Biochemist: The target is a bacterial MaoC-like domain-containing protein.

Its sequence is: MSEAHDFFEDFEICQSFETDARTITETDIVFHAMHSGDFMPHHVDAEFCKTQPFKKPFAHGNMTFSISTGLCIQKTGINPNGMSYGYNKIRYPNLVFAGDTIRVRVTVKTKEDHPKNPEYGLIIEAKETLNQRDEVVVYAEHVLYVKKKNP

The starting minibinder is: SEELARELLREFVNIAIKYLSDGEYSDEEYRELKNEFLKLIEEKVDDEEDKEYAKWMVDHNFINIFGLQ

The two are predicted to dock like this:
């Protein structure tokens, strides 16, 4: 699964791997707010956060998702036979605070022939971003179309 | 108290993911499980801040995945 040159046939349902880990910092959060324009108080206003159940600013879900995609690329490299088609689902089940360390566990969930192009198949990967306590902070279903070796 | 709150939340999140991804739970079962976990948190978690956070997170996960309160 971590091979950069995989063809559709090389993917196996339930096969999984994990990426290297990365610590999330306050700098990451500020940078994402500045880049995206998302300055919602629960990300940037510590005094507001003190009044809330979560008590501290937490990372944008989209920031954590974006970093997760980078961790996956660093692990697998570029597969010239595949292309990201999109995501079926993206959810943020737990908050991420500065100081949390994340990694991604990737599992092949399904394989399907492409409905209209016999040269390709569709792979759905379940991508779980885990923190240092093995809590899922991002759940995503990544849809890939991947060239078949033997169409 | 904090450890217990985290354990209950982790268990509920695992259920939420199975509901979302596998279809393992019906809508009614997922709602019932949400209510059961809120009750467990209220009854078992001693520290009020830990309790408040865990209940908020259970509700947050329910809203995000189920789409309704």
């Amino acid at each position: 699964m971590s091979e950069a040159h995989d063809f559709f046939e090389d993917f196996e349902i339930c096969q999984s791997f994990e990426t290297d880990a990365r610590t999330i910092t306050e700098t990451d959060i500020v940078f994402h707010a500045m880049h995206s324009g998302d300055f919602m108080p629960h990300h940037v206003d510590a005094e507001f956060c003190k009044t809330q159940p979560f008590k501290k600013p937490f990372a944008h879900g989209n920031m954590t998702f974006s970093i997760s995609t980078g961790l996956c690329i660093q692990k697998t490299g570029i597969n010239p036979n595949g292309m990201s088609y999109g995501y079926n689902k993206i959810r943020y089940p737990n908050l991420v605070f500065a100081g949390d360390t994340i990694r991604v566990r990737v599992t092949v969930k399904t394989k399907e022939d492409h409905p209209k192009n016999p040269e390709y198949g569709l792979i759905i990967e379940a991508k779980e971003t885990l923190n240092q306590r093995d809590e899922v902070v991002v759940y995503a279903e990544h849809v890939l179309y991947v060239k078949k070796k033997n169409p | 108290s904090e450890e217990l709150a985290r354990e209950l939340l982790r268990e509920f999140v695992n259920i939420a993911i199975k509901y979302l991804s596998d279809g393992e739970y019906s809508d009614e079962e997922y709602r019932e499980l949400k209510n059961e976990f809120l009750k467990l948190i209220e009854e078992k978690v001693d520290d009020e801040e830990d309790k408040e956070y865990a209940k908020w997170m259970v509700d947050h996960n329910f809203i995000n995945i189920f789409g309704l309160q």

Every structure and outcome we discuss is a computational prediction, and none comes from an experiment. What happens with E24K?

Structural biologist: The binder's Glu24 sits in a loop and has no lasting contact with the target. With lysine there, predicted affinity decreases sharply, and the mutant cannot be placed reliably on the target. The contacts don't explain the loss, and the starting design remains the current lead.

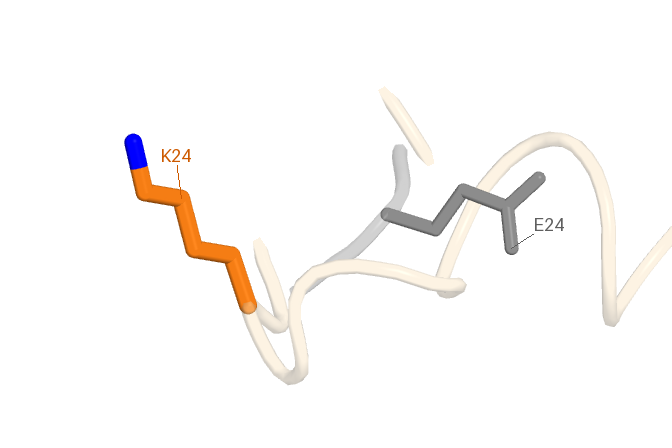
E24K is overlaid on the earlier pose, with the old side chain gray and the new one orange; target residues, blue in close-ups, are too distant to appear. Here and below, any dashes link polar atoms that lie close in one sampled model; the description keeps to bonds found in a majority of the models.

Biochemist: What about I17Q, in helix 1?

Structural biologist: Ile17 rests against the target's Val136 and Tyr139. Predicted binding is weaker with glutamine, and no dependable pose emerges. A polar amide probably suits that hydrophobic patch poorly.

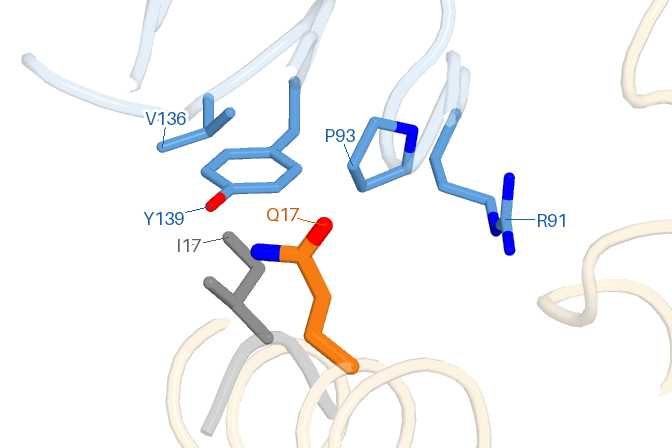
I17Q is shown with target residues Arg91, Pro93, Val136 and Tyr139.

Biochemist: And M57R, in helix 3?

Structural biologist: Met57 lies against the target's Asn94 and Leu95. Predicted affinity decreases. The mutant's placement is uncertain, but burying a charged group beside that leucine could be costly.

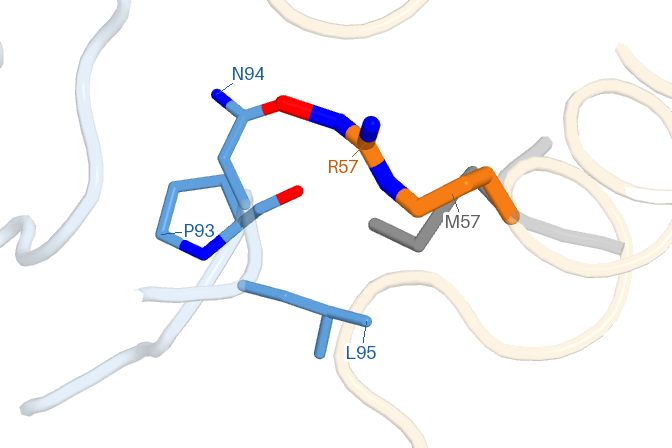
M57R appears beside the target's Pro93, Asn94 and Leu95.

Biochemist: How does Y53K fare, one turn back along that helix?

Structural biologist: Tyr53 meets the target's Phe54, and with lysine predicted binding is much weaker. There is no trustworthy pose to inspect, though a flexible, charged chain is presumably a poor substitute for a ring against this nonpolar surface.

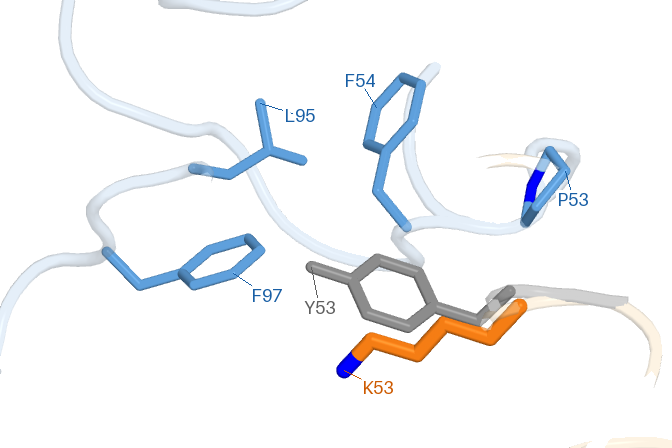
Y53K is drawn with target residues Pro53, Phe54, Leu95 and Phe97.

Biochemist: Suppose R6A, R10K, E49R and E52K come together.

Structural biologist: In helix 1, Arg6 forms a salt bridge with the target's Glu135 and lies against its Arg133 despite their like charges, while the binder's Arg10 grazes target Asp134. In helix 3, Glu49 brushes target Lys55, and Glu52 rests on target Pro53. Predicted affinity decreases greatly, leaving no clear binding arrangement. Losing the salt bridge may contribute, but the four edits can't be separated.

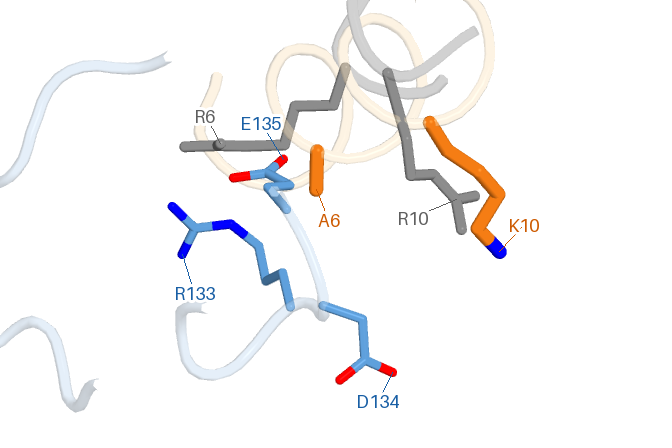
R6A and R10K are overlaid on the earlier pose near target residues Arg133, Asp134 and Glu135.

Biochemist: What does the pair E49Q and Y53F do?

Structural biologist: Glu49 only skims the target's Lys55, while the binder's Tyr53 contacts target Phe54. This mutant has weaker predicted binding and an unresolved pose. Phenylalanine preserves the ring, so the missing hydroxyl, the lost charge at position 49, or both may matter.

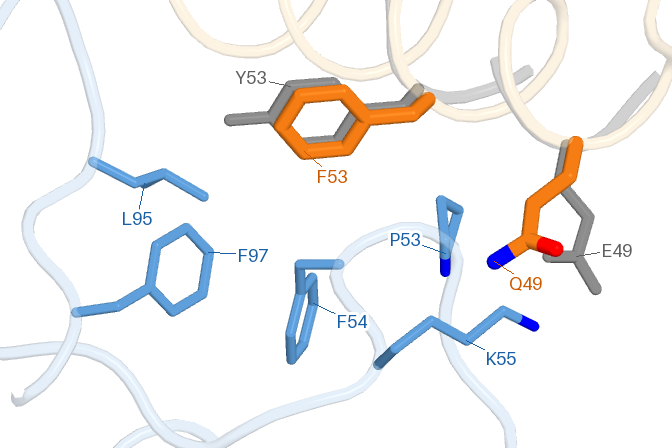
Y53F and E49Q are shown with the target's Pro53, Phe54, Lys55, Leu95 and Phe97.

Biochemist: And R6Y alone?

Structural biologist: Arg6 pairs with the target's Glu135 and leans on its Arg133. With tyrosine, predicted affinity decreases, and the new contacts can't be assigned. A neutral ring cannot form the salt bridge, which suggests that the charge pair is worth more than any repulsion from the target's arginine.

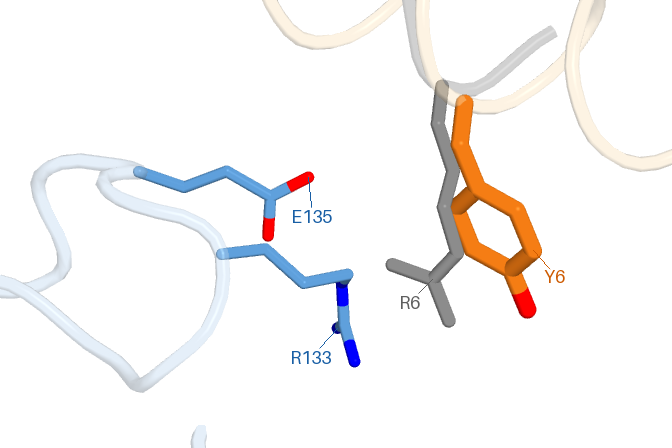
R6Y appears with target residues Arg133 and Glu135.

Biochemist: What comes of combining E24K, N35E, H60F and N64Q?

Structural biologist: Glu24 in the loop, Asn35 in helix 2 and His60 in helix 3 make no persistent target contact. Asn64, also in helix 3, hydrogen-bonds through its backbone to the target's Arg91. Predicted affinity is essentially unchanged, so the starting design is still the current lead.

The new Phe60 reaches target Leu95, and Gln64 keeps the backbone bond while settling against target Tyr92. Lys24 and Glu35 stay out of the interface. Since E24K alone is so damaging, the other edits may compensate for it, perhaps through the added packing.

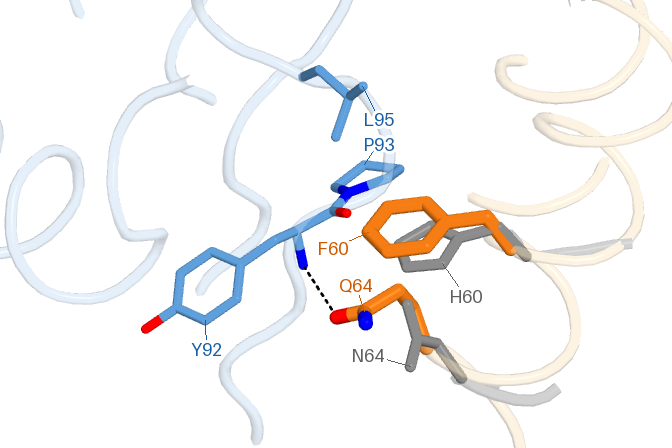
N64Q and H60F are drawn beside the target's Tyr92, Pro93 and Leu95.

Biochemist: Back in helix 1, what about L20Y?

Structural biologist: Leu20 nestles among the target's Lys89, Arg91 and Tyr139, and its backbone hydrogen-bonds to that lysine. Predicted binding is weaker, with no settled pose. Leucine can fit against the hydrocarbon stems of lysine and arginine, whereas a long, rigid tyrosine may crowd them.

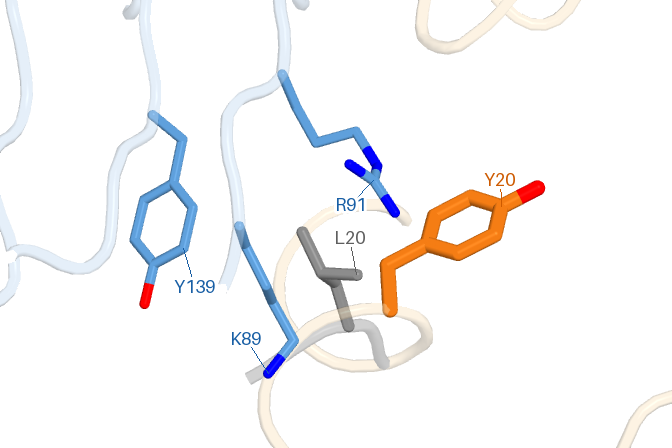
L20Y is shown among target residues Lys89, Arg91 and Tyr139.

Biochemist: How about R6L, E49A, E52D and Y53L together?

Structural biologist: Arg6 contacts the target's Arg133 and Glu135, and Glu49 lightly touches its Lys55. The binder's Glu52 and Tyr53 cover target Pro53 and Phe54, respectively. There is a large decrease in predicted affinity, and the complex is poorly defined. Removing both a salt bridge and an aromatic contact is a plausible cause, though no single edit can be blamed.

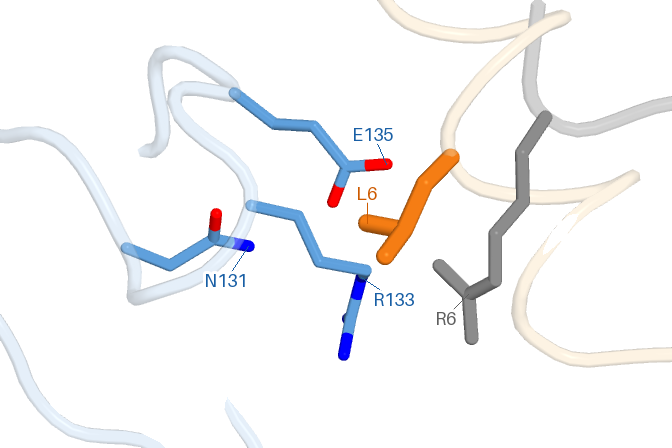
R6L is superimposed on the earlier pose with the target's Asn131, Arg133 and Glu135.

Biochemist: And the mutant with R6M, V13W, E52R and N61P?

Structural biologist: Arg6 supplies the bridge to target Glu135, and Glu52 sits on target Pro53. Val13 in helix 1 and Asn61 in helix 3 both touch the target's Pro93, with Asn61 also hydrogen-bonding to its backbone. Predicted binding is far weaker, and no convincing pose is found. Proline could distort the helix, tryptophan could be too bulky and methionine lacks the charge, but their shares are unknown.

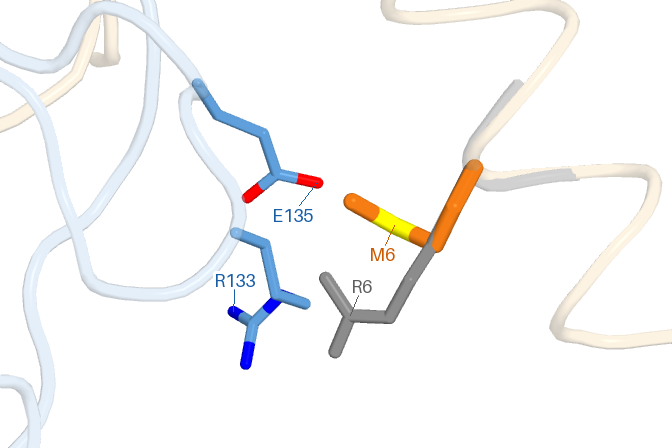
R6M is laid over the earlier pose beside target residues Arg133 and Glu135.

Biochemist: What does I17L do?

Structural biologist: Ile17 contacts the target's Val136 and Tyr139. With leucine, predicted affinity increases, and this mutant becomes the current lead. Leu17 retains both partners and also reaches target Pro93. Moving the branch farther from the backbone seems to fill the patch better, which, alongside I17Q, suggests that both shape and hydrophobicity count.

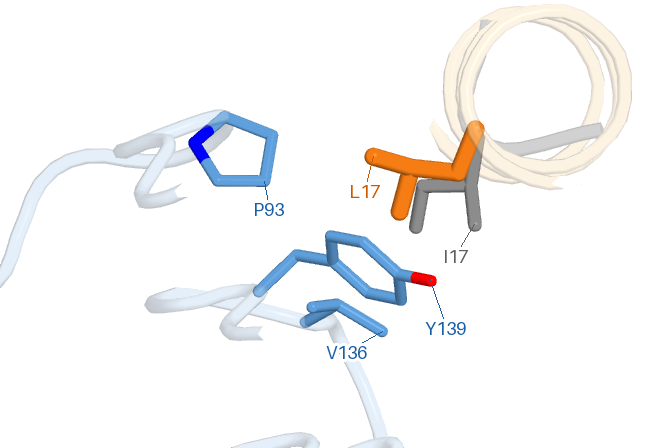
I17L appears with the target's Pro93, Val136 and Tyr139.

Biochemist: On that background, what about R6Q with E52L?

Structural biologist: Arg6 still engages target Arg133 and Glu135, and Glu52 rests on target Pro53. Predicted binding is weaker than for the current lead. Gln6 holds no stable contact, and Leu52 only grazes the proline. The binder also shifts, taking its Val13 off target Pro93. The original pair may help hold it in position.

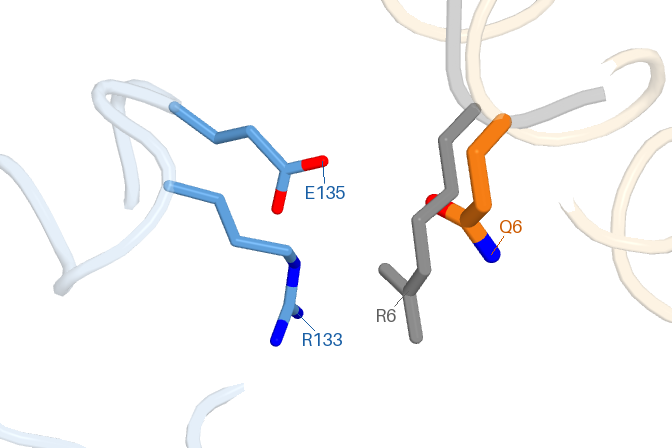
R6Q is drawn with target residues Arg133 and Glu135.

Biochemist: And R6H with H60F?

Structural biologist: Arg6 has its salt bridge to target Glu135, while His60 has no regular partner. Predicted affinity decreases. His6 touches the target's Arg133 and Glu135, but offers the glutamate a hydrogen bond in place of the bridge. Phe60 just brushes target Tyr92, and the binder's Ser21 loses its backbone bond to target Lys109. A mostly neutral histidine may be a poorer partner for glutamate, although neither edit is isolated.

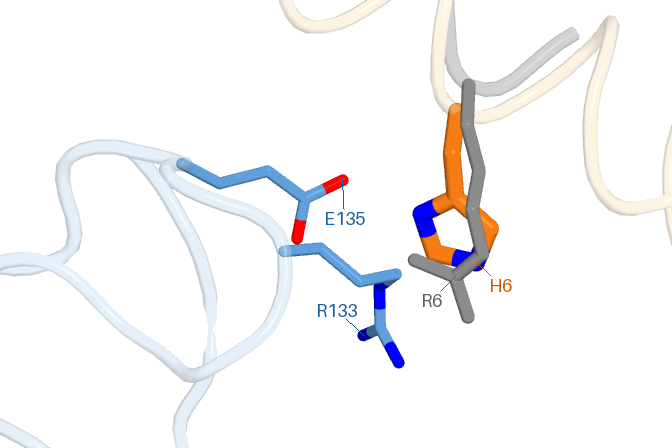
R6H is shown next to the target's Arg133 and Glu135.

Biochemist: What happens with R10A and S21G, both in helix 1?

Structural biologist: Arg10 skims the target's Arg133, Asp134 and Glu135. Ser21 lies against target Tyr139 and bonds through its backbone to target Lys109. Predicted affinity decreases steeply, with no reliable pose, so the I17L mutant remains the current lead. Glycine may loosen the helix end and give up packing, while trimming Arg10 could contribute too.

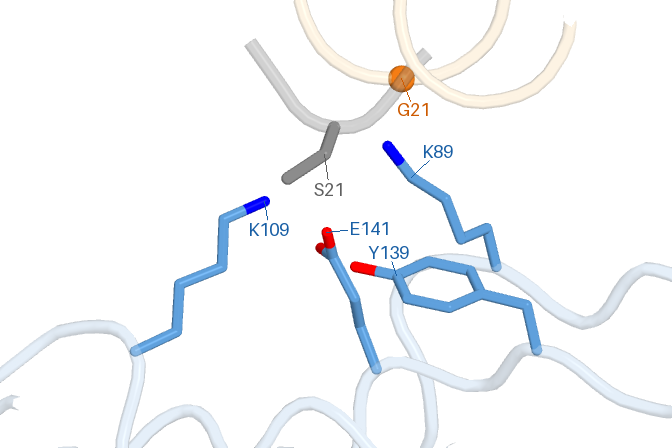
S21G appears with target residues Lys89, Lys109, Tyr139 and Glu141.

Biochemist: How do H60Y and N61Q fare together?

Structural biologist: His60 has no consistent target contact, while Asn61 touches the target's Pro93 and hydrogen-bonds to its backbone. Predicted binding is much stronger, and both edits join I17L in the current lead.

Tyr60 lies against target Pro93 and Leu95 and hydrogen-bonds to the backbone of target Tyr92. Gln61 keeps the bond to the proline and adds one to target Asn94. Elsewhere, the binder's Arg10 now bonds to the backbone of target Arg133 and contacts target Glu135. The binder's Tyr53 moves from target Phe54 to Pro53, and its Met57 leaves target Leu95. A hydroxyl-bearing ring and a longer amide probably complement the target's loop better, but the credit belongs to the pair.

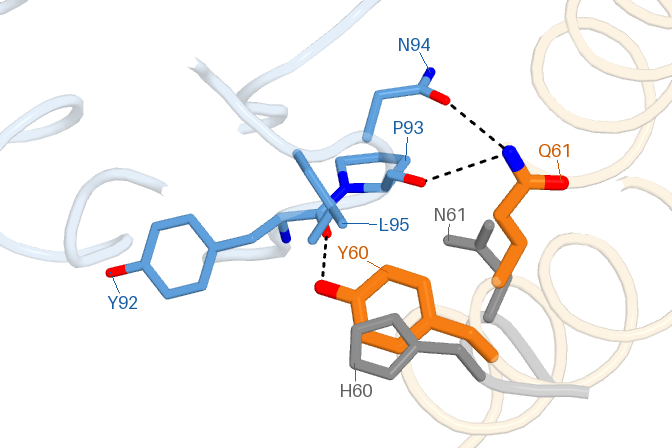
H60Y and N61Q are drawn with the target's Tyr92, Pro93, Asn94 and Leu95.

Biochemist: What about G23E, Y30K, R31Y and N64Q?

Structural biologist: Gly23 in the loop and Tyr30 and Arg31 in helix 2 have no sustained target contacts. Asn64 now touches and hydrogen-bonds with both Arg91 and Tyr92 of the target. Predicted affinity increases, so all four edits are kept.

Glu23 lies along target Lys89 and forms a salt bridge with it, despite the target's like-charged Glu141 nearby. Lys30 and Tyr31 remain off the interface, and Gln64 retains only the packing against target Tyr92. The binder's Tyr60 and Gln61 lose their bonds to the target backbone, and Tyr60 also leaves target Pro93. The new salt bridge may outweigh these losses, but no mutant tests it alone.

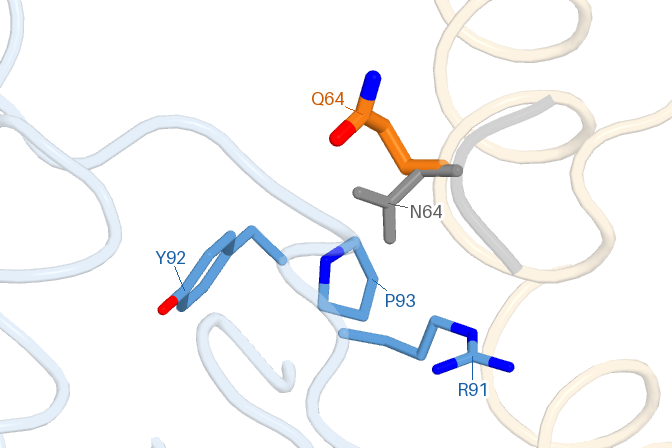
N64Q is shown beside target residues Arg91, Tyr92 and Pro93.

Biochemist: Which design is the best overall?

Structural biologist: The one carrying I17L, G23E, Y30K, R31Y, H60Y, N61Q and N64Q. Its predicted binding is much stronger than the starting design's, and its interface is modelled with confidence.

Its sequence is: SEELARELLREFVNIALKYLSDEEYSDEEKYELKNEFLKLIEEKVDDEEDKEYAKWMVDYQFIQIFGLQ

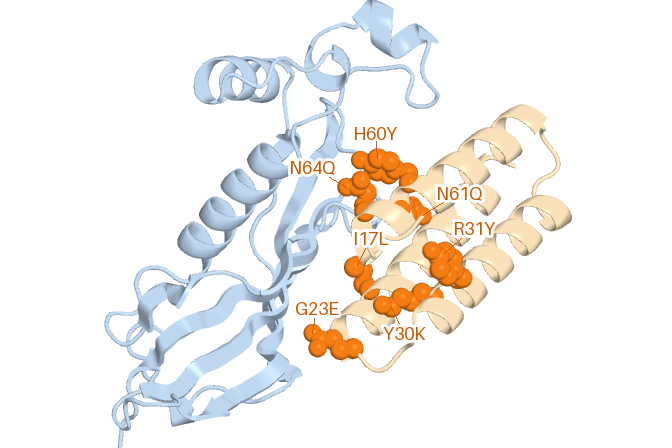
The whole final complex has the target in pale blue and the binder in pale orange, with side chains that differ from the start as orange spheres.

Biochemist: So what does this target want from a binder?

Structural biologist: The predictions favor aliphatic side chains along helix 1: Val13 on the target's Pro93, Leu17 across its Pro93, Val136 and Tyr139, and Leu20 against its Lys89 and Tyr139. Polar contacts flank that patch. On one side, the binder's Arg6 pairs with target Glu135, and its Arg10 bonds to the backbone of target Arg133. On the other, its Ser21 bonds to target Lys109, and its Glu23 pairs with target Lys89.

On helix 3, they favor aromatic rings, with Tyr53 and Trp56 covering the target's Pro53 and Phe54 patch and Tyr60 on its Leu95. The binder's Gln61 offers an amide to target Asn94, its Gln64 meets target Tyr92, and its Ile65 engages target Arg91 and Pro93. Support for the choices at binder positions 23, 60, 61 and 64 comes only from combined edits.

The predictions disfavor replacing the binder's Arg6, or putting a polar amide at 17, a bulky ring at 20 or a positive charge at 53 or 57. Lysine at 24 is unfavorable on its own, for reasons the contacts don't reveal. Tryptophan at 13, glycine at 21 and proline at 61 also look risky, though each appears only alongside other edits.